# Tuning a minibinder against a bacterial sensor kinase

The target was a sequence, possibly a single domain, from a PAS/PAC sensor hybrid histidine kinase of Fimbriimonas ginsengisoli.

Target sequence: MKVLVCHRNKAVLHMARINAEKHGVEVTVAKNGNEVLMLGRISRPDVIVLGNDLEKPSTDETVKMLKAEPTLRGVEVVITKGLLPDLFGTKKRFPFPWNKSAIS

Its binding site combined a helical face with two stretches of loop. Facing it was an 81-residue minibinder with four helices.

Starting binder: MSEEDAEDIVELLEIALNYLKENGGGGEIYKRVIRKLENLIRKIKENYEEFESMEEAFKWIFSQLPGLEEFIERYLFLKLQ

Predicted starting complex, target first:
């Protein structure tokens, strides 16, 4: 599975690469919508994930550009509502690591 | 590291902090985790030049608050399914 992640925050992109490596997911990172379009043509990802606060072009503009691109037909485009809550859907599925007063 | 890199790290950590404040229990353990995370954010804001890179800053941050990396990965990251 190939994922292309676009976010304006470099720390988010850094963590995206680390997390993908741990789960055996091939990830490419992009910092703006123009870069997403270019890299999407090259890598042909299965999913493109966009931050909801992209700038020049905006997230909405980027979605329009991706939908207009013939080479990206069939690629799923997902928009997060910021960094966190949208990626997981249901917010309390996993226990917090500090809920158990276990040795840590 | 640069001020821009530090601002990006701080933004990520502030998202984690806000999530904990809104979704954590009111127990003493959570208050200590929140306080520690607040101190880490302050350290990065005030002393970012002490870190050679974003990678080094993350290594230090995660060493200071065990469980934070797992928390970020599980709650702040892509659900790829």

On the target, the helix presented K10, A11, H14, M15, N19 and K22, one loop offered L83 and L84, and the other carried the aromatic F94, F96 and W98. Every structure and every effect on binding here was computed, and none was measured.

Each variant was compared with the parent sequence, meaning the best design up to that point. Substitutions are always in the binder, and target residues are identified as such.

## E70A + F77W

Prediction placed E70A + F77W level with the parent sequence. Both sites lay in helix 4. E70 had only grazed target P97, so alanine gave up little. F77 had rested on target M15, A16 and N19, whereas the larger tryptophan met target N19 and H23 in a shifted pose, apparently an even trade.

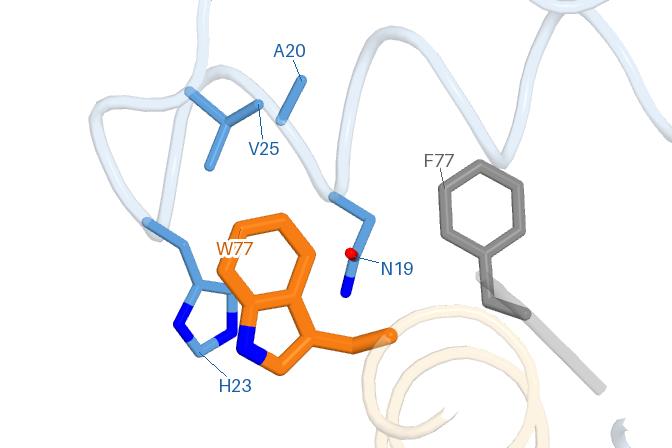
F77W near target N19 and H23, with the old binder laid onto the new pose, the old side chain gray, the new one orange and target residues blue. Each close-up shows one of several predicted models, with close polar atoms joined by dashes; the description keeps to bonds found in a majority of the models.

## Y75F + L78A

Predicted affinity after Y75F + L78A stood about where the parent's did. Without its hydroxyl, position 75 lost a hydrogen bond to the backbone of target F94 and moved from target F94 and F96 to L83. Its helix 4 neighbor, A78, exchanged target V49 and L87 for K91. The binder resettled, suggesting that neither original contact was indispensable.

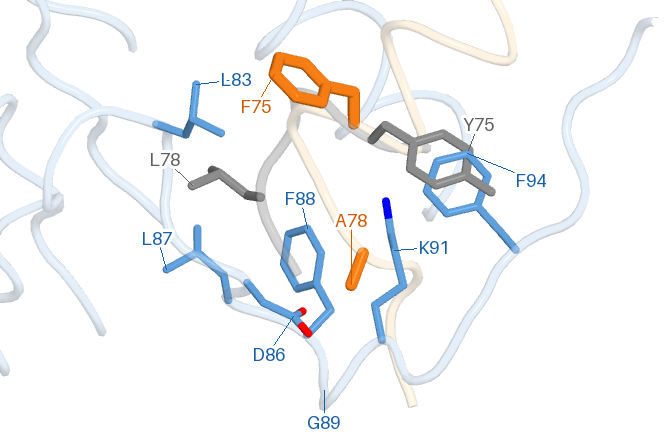
Y75F and L78A among target L83, L87, K91 and F94.

## F58L + L68F

The F58L + L68F variant was expected to bind about as tightly as the parent. In helix 3, F58 had covered target A11, H14 and M15, but the smaller leucine reached only H14. Position 68 in helix 4 stayed against target W98. As the pose moved, binder I29 and V33 picked up target I103, perhaps compensating.

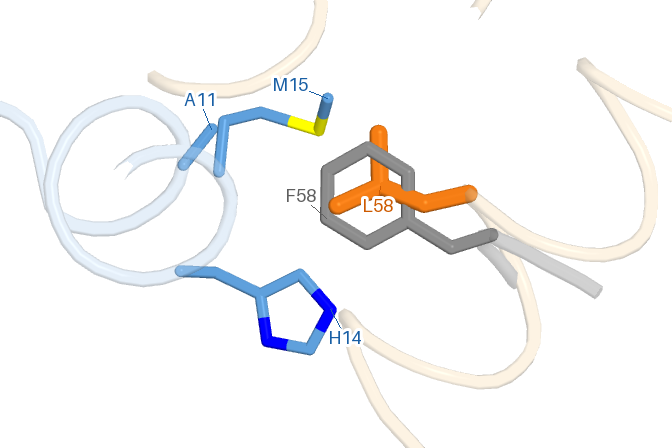
F58L beside target A11, H14 and M15.

## R74Y + L76V + F77H

Modelling put R74Y + L76V + F77H on a par with the parent. Tyrosine kept target F94 and added P95, a good surface for a ring. V76 left target L84 and H77 left the target helix, both retaining only glancing contacts. Gains and losses along helix 4 may have cancelled.

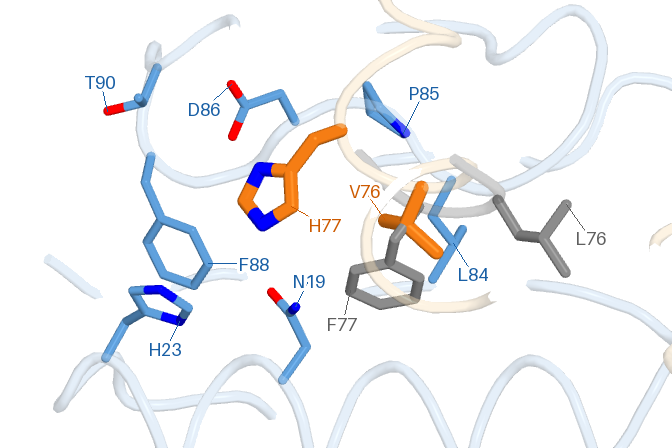
F77H and L76V near target N19, L84, D86 and F88, with the old binder laid onto the new pose.

## D8E + E73F

Computed affinity after D8E + E73F fell far below the parent's. In helix 1, the longer glutamate preserved the hydrogen bonds to target N9 and K10. In helix 4, F73 gave up a salt bridge with target K22 to lie on target M15 and N19, and the pose shifted. Either side chain may have been too large, but the contacts did not explain so steep a drop.

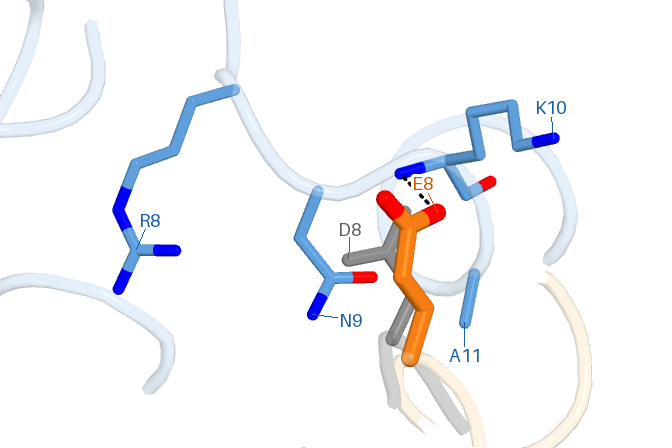
D8E beside target R8, N9, K10 and A11.

## E55L + L76W

The E55L + L76W variant was predicted to bind less tightly than the parent. Position 55 in helix 3 still touched target H14. W76 spread from target L84 onto V12 and L83 as well, but the pose changed and binder F77 lost target M15 and A16. The bulky indole may have displaced packing elsewhere.

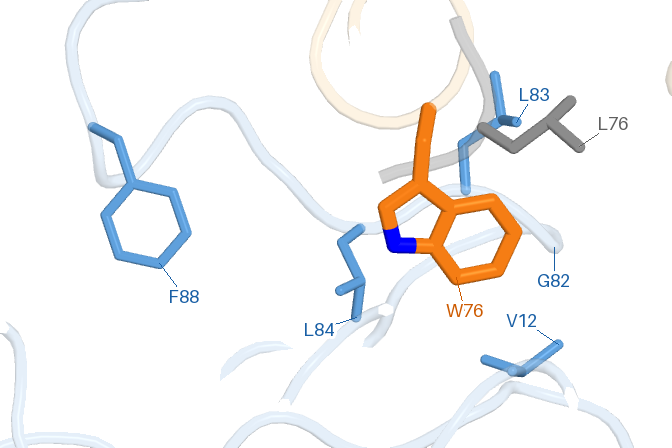
L76W among target V12, L83 and L84.

## R74Y + L76I

The calculation ranked R74Y + L76I alongside the parent. Y74 kept target F94, added R93 and hydrogen-bonded to the target backbone from K92 to F94, while I76 moved from target L84 to L83. The new bonds brought no evident net gain, possibly because they merely replaced bonds to water.

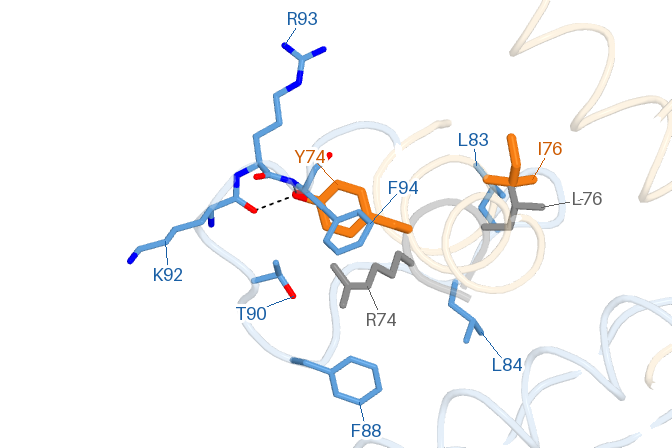
R74Y and L76I with target L83, L84, K92, R93 and F94.

## F62I + L76F

Expected affinity after F62I + L76F was lower than the parent's. F62 in helix 3 had leaned on target M15, and isoleucine made no lasting contact. F76 swapped target L84 for L83 and P85. Methionine packs well against aromatic rings, so losing that pairing was a plausible cost, though added bulk at 76 could also have mattered.

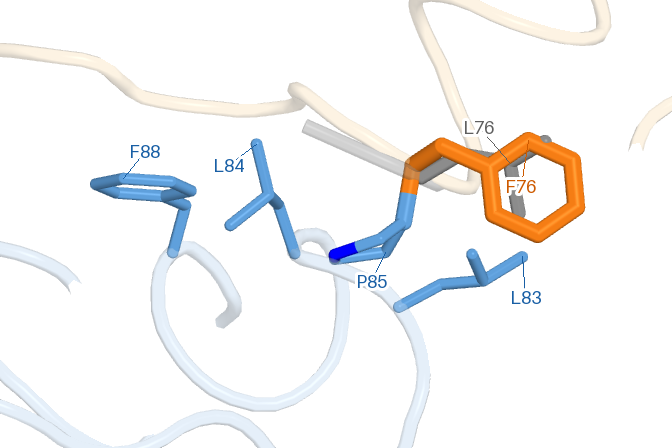
L76F near target L83, L84 and P85.

## E55D + I72F

In the model, the E55D + I72F variant bound about as well as the parent. The shorter acid still reached target H14. In helix 4, I72 had only brushed target M15, and phenylalanine settled against it. The pose shifted and binder F77 lost target A16, which may have offset the fuller contact.

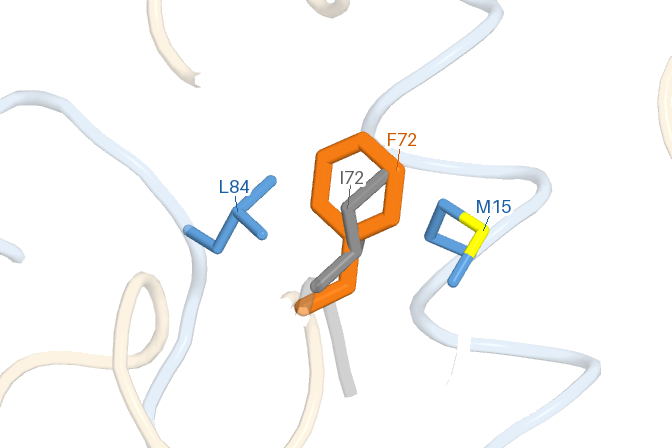
I72F beside target M15 and L84.

## I15G + R74F + K79I

Prediction left I15G + R74F + K79I even with the parent. Glycine removed the contact between helix 1 and target L83. F74 lay on target F94 and P95, as tyrosine once had, while position 79 traded a faint touch on target F88 for others on V49 and T80. The I15 side chain seemed expendable, at least in this combination.

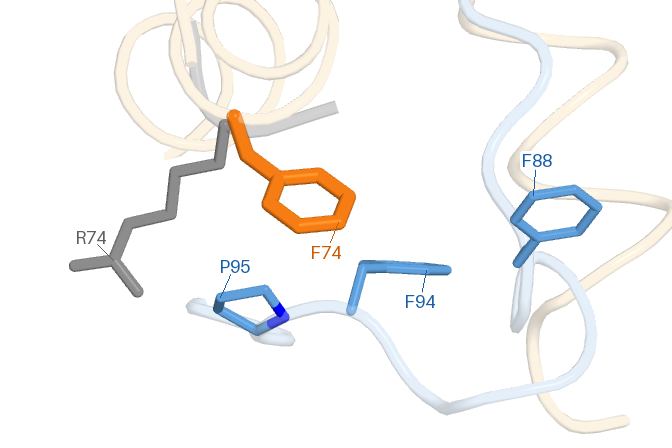
R74F with target F88, F94 and P95.

## D8Q + Y30V + Y75G

Modelled affinity after D8Q + Y30V + Y75G dropped below the parent's. Q8 kept the hydrogen bonds to target N9 and K10, and V30 in helix 2 still met target F96. G75 lost all steady contact, including that with target F94 and F96. Glycine also tends to loosen helices, making it a suspect, although the missing charge at 8 could have contributed.

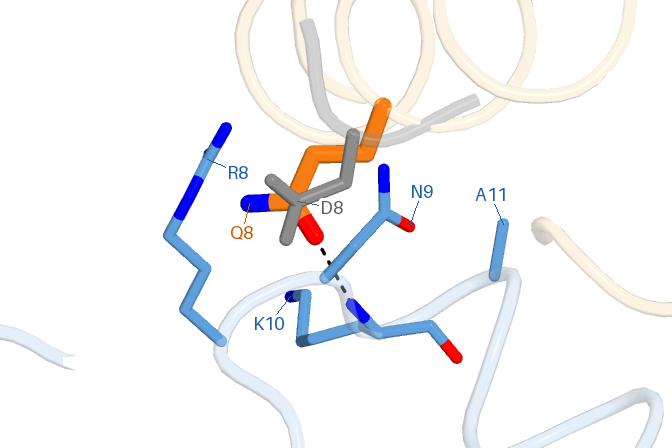
D8Q beside target R8, N9, K10 and A11.

## E4W + F62I + L76I

The E4W + F62I + L76I variant was expected to bind more weakly than the parent. W4 in helix 1 found no stable partner where glutamate had grazed target K10, and binder D5 lost its salt bridge to that lysine. I76 kept target L84 and added M15, but I62 again let go of M15. F62I had now appeared in two predicted declines, which implicated it without isolating it.

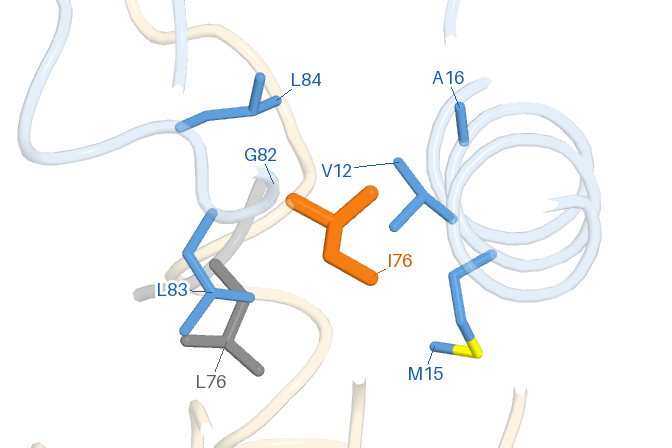
L76I near target M15 and L84, with the old binder laid onto the new pose.

## E55Q + P66I

Modelling placed E55Q + P66I below the parent. Q55 stayed on target H14. P66, in the loop before helix 4, had made a backbone hydrogen bond to target W98, and isoleucine lost it. The pose moved, and the salt bridge from binder E69 to target K22 also disappeared. Proline's rigid ring may have been holding that loop in position.

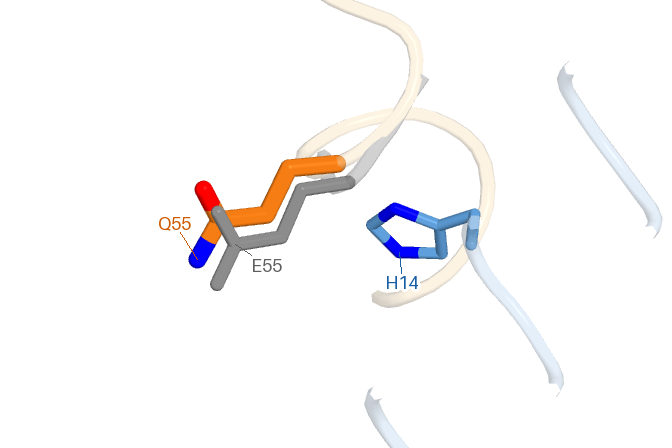
E55Q beside target H14, with the old binder laid onto the new pose.

## I15G + E73I

Predicted affinity after I15G + E73I rose above the parent's, and this variant became the parent sequence. G15 again gave up target L83. I73 exchanged the salt bridge with target K22 for packing on target M15 and N19. In the shifted pose, binder L76 took up target M15 as F77 released it.

F73 had touched the same residues in a variant predicted to be much weaker, so a compact hydrophobic group may have fitted better. The accompanying substitutions differed, however, and isoleucine could not take sole credit.

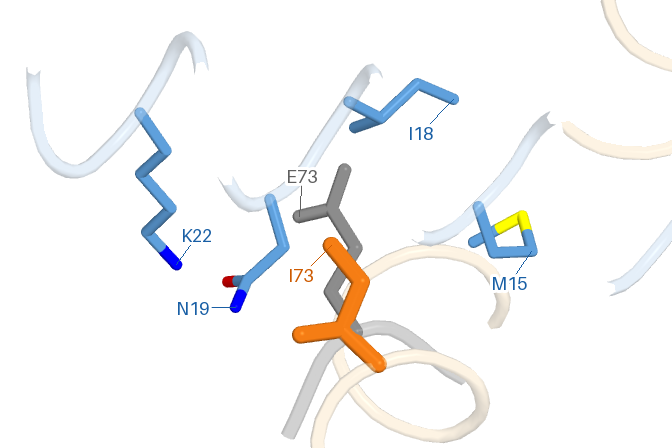
E73I against target M15, I18, N19 and K22.

## M54Q + F77Y

The M54Q + F77Y variant was predicted to hold the target less tightly than the new parent. M54 in helix 3 had rested on target K10 and A11, which the more polar glutamine only skimmed. Y77 left target N19 and L84 for P85, D86 and T90, hydrogen-bonding to D86. That bond apparently did not repay the lost packing.

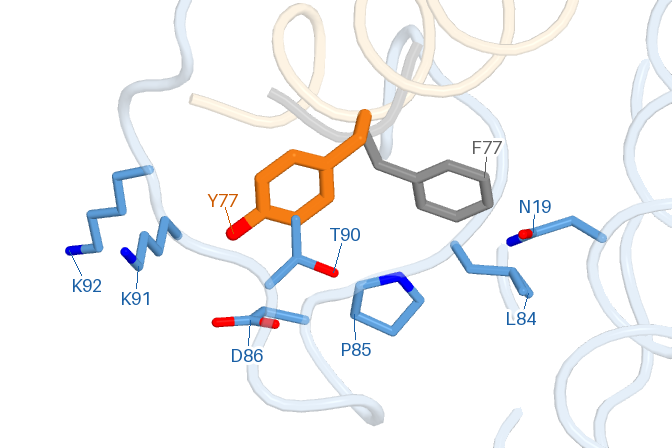
F77Y near target P85, D86 and T90.

## L12K + G67A + L68F

The calculation put L12K + G67A + L68F far below the parent, with no reliable pose from which to read new contacts. Previously, L12 in helix 1 had packed on target A11, the loop residue G67 had skimmed target P97 and W98, and L68 had met W98. Since L68F had been tolerated in an earlier background, suspicion fell on a charge entering a nonpolar contact at 12, or on lost backbone freedom at 67.

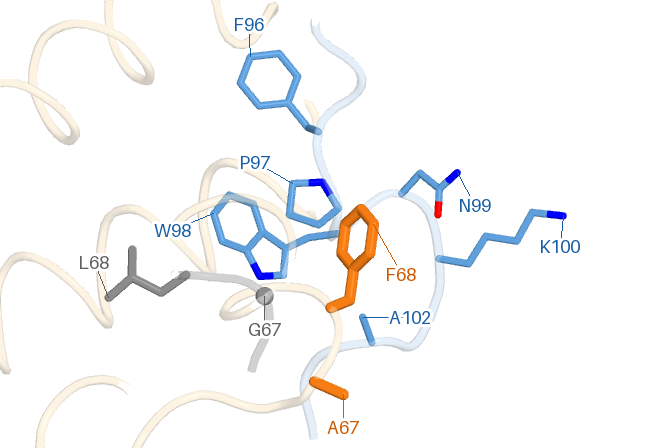
L68F and G67A near target P97 and W98, with the variant laid onto the earlier design's pose.

## E22V + I72L

Computed affinity after E22V + I72L exceeded the parent's, and both substitutions were carried forward. Position 22 in helix 1 had no lasting target contact before or after, and position 72 packed on target M15 either way. The contacts therefore left the gain unexplained, though leucine generally suits a helix better than isoleucine does.

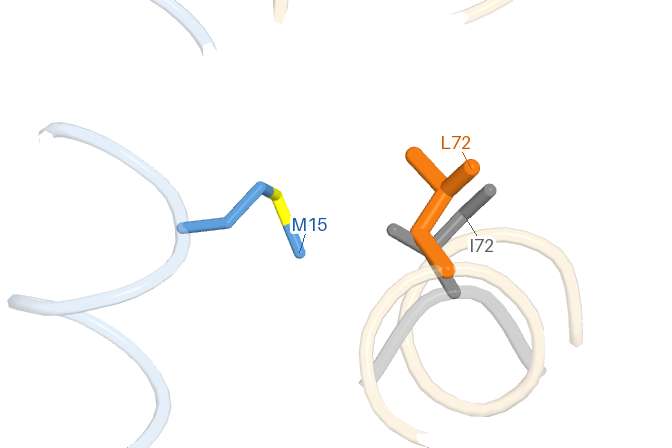
L72, from the I72L substitution, beside target M15.

## Y75F + F77N + K79L

The Y75F + F77N + K79L variant was expected to bind more tightly than the parent and replaced it. In that parent, neither Y75 nor K79 had held the target. F75 now packed on target L83, while L79 lay against target K81, L83 and P85 and formed a backbone-to-backbone hydrogen bond with K81. N77 surrendered target L84 and P85 and only grazed N19, but binder N18 picked up L84 and binder E11 reached L83. Together, the substitutions seemed to seat helix 4 against this largely nonpolar loop.

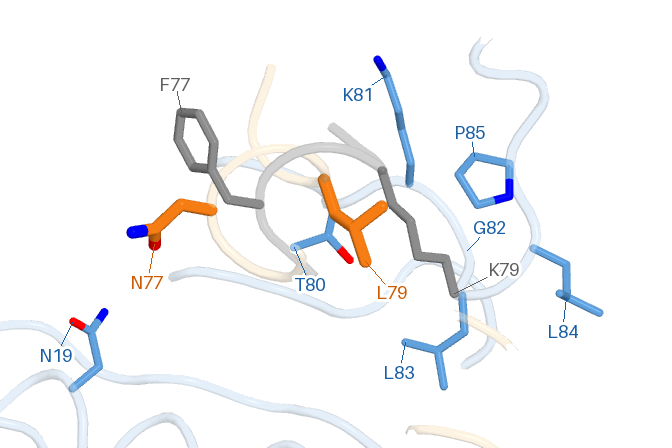
F77N and K79L with target N19, K81, L83, L84 and P85.

## The resulting design

The best design carried I15G + E22V + I72L + E73I + Y75F + F77N + K79L. It was predicted to bind far better than the starting binder, with a confidently modelled interface.

Final binder: MSEEDAEDIVELLEGALNYLKVNGGGGEIYKRVIRKLENLIRKIKENYEEFESMEEAFKWIFSQLPGLEEFLIRFLNLLLQ

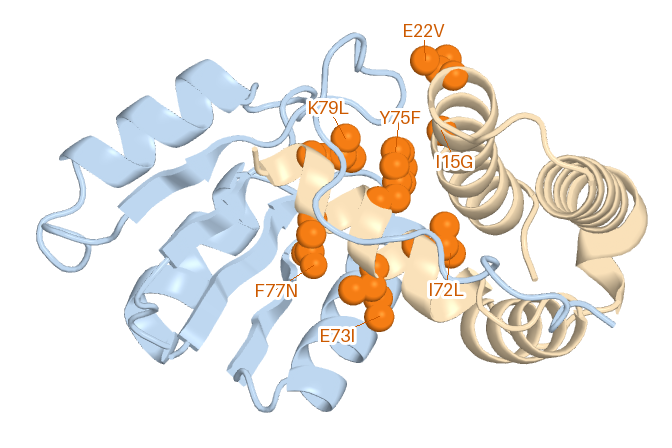
The whole final complex, with the target pale blue, the binder pale orange and side chains that differ from the start as orange spheres.

## What this target wants from a binder

Because substitutions always came in groups, preferences at single positions remained inferences.

Along the target helix, the predictions favored hydrophobic cover: binder L12 and M54 on target A11, and F58, F62, L72 and L76 around target M15, with a compact isoleucine at 73 against target N19 and K22. On the target loop from K81 to P85, they favored nonpolar F75 and L79, while position 77 did not need a ring. The target's F96 and W98 were met by binder Y19, L20, V33 and F71, with P66 supplying a backbone hydrogen bond.

Polar contacts flanked this packing. Binder D5, E11 and E69 paired with target K10, R8 and K22, respectively, and the short D8 hydrogen-bonded to target N9 and K10.

The predictions argued against variants with a longer side chain at 8, lysine at 12 alongside alanine at 67, glutamine at 54, isoleucine at 62 or 66, glycine at 75, or a large ring at 73 or 76. Overall, they favored well-fitted nonpolar side chains on helix 4, with the acidic contacts at 5, 8, 11 and 69 preserved.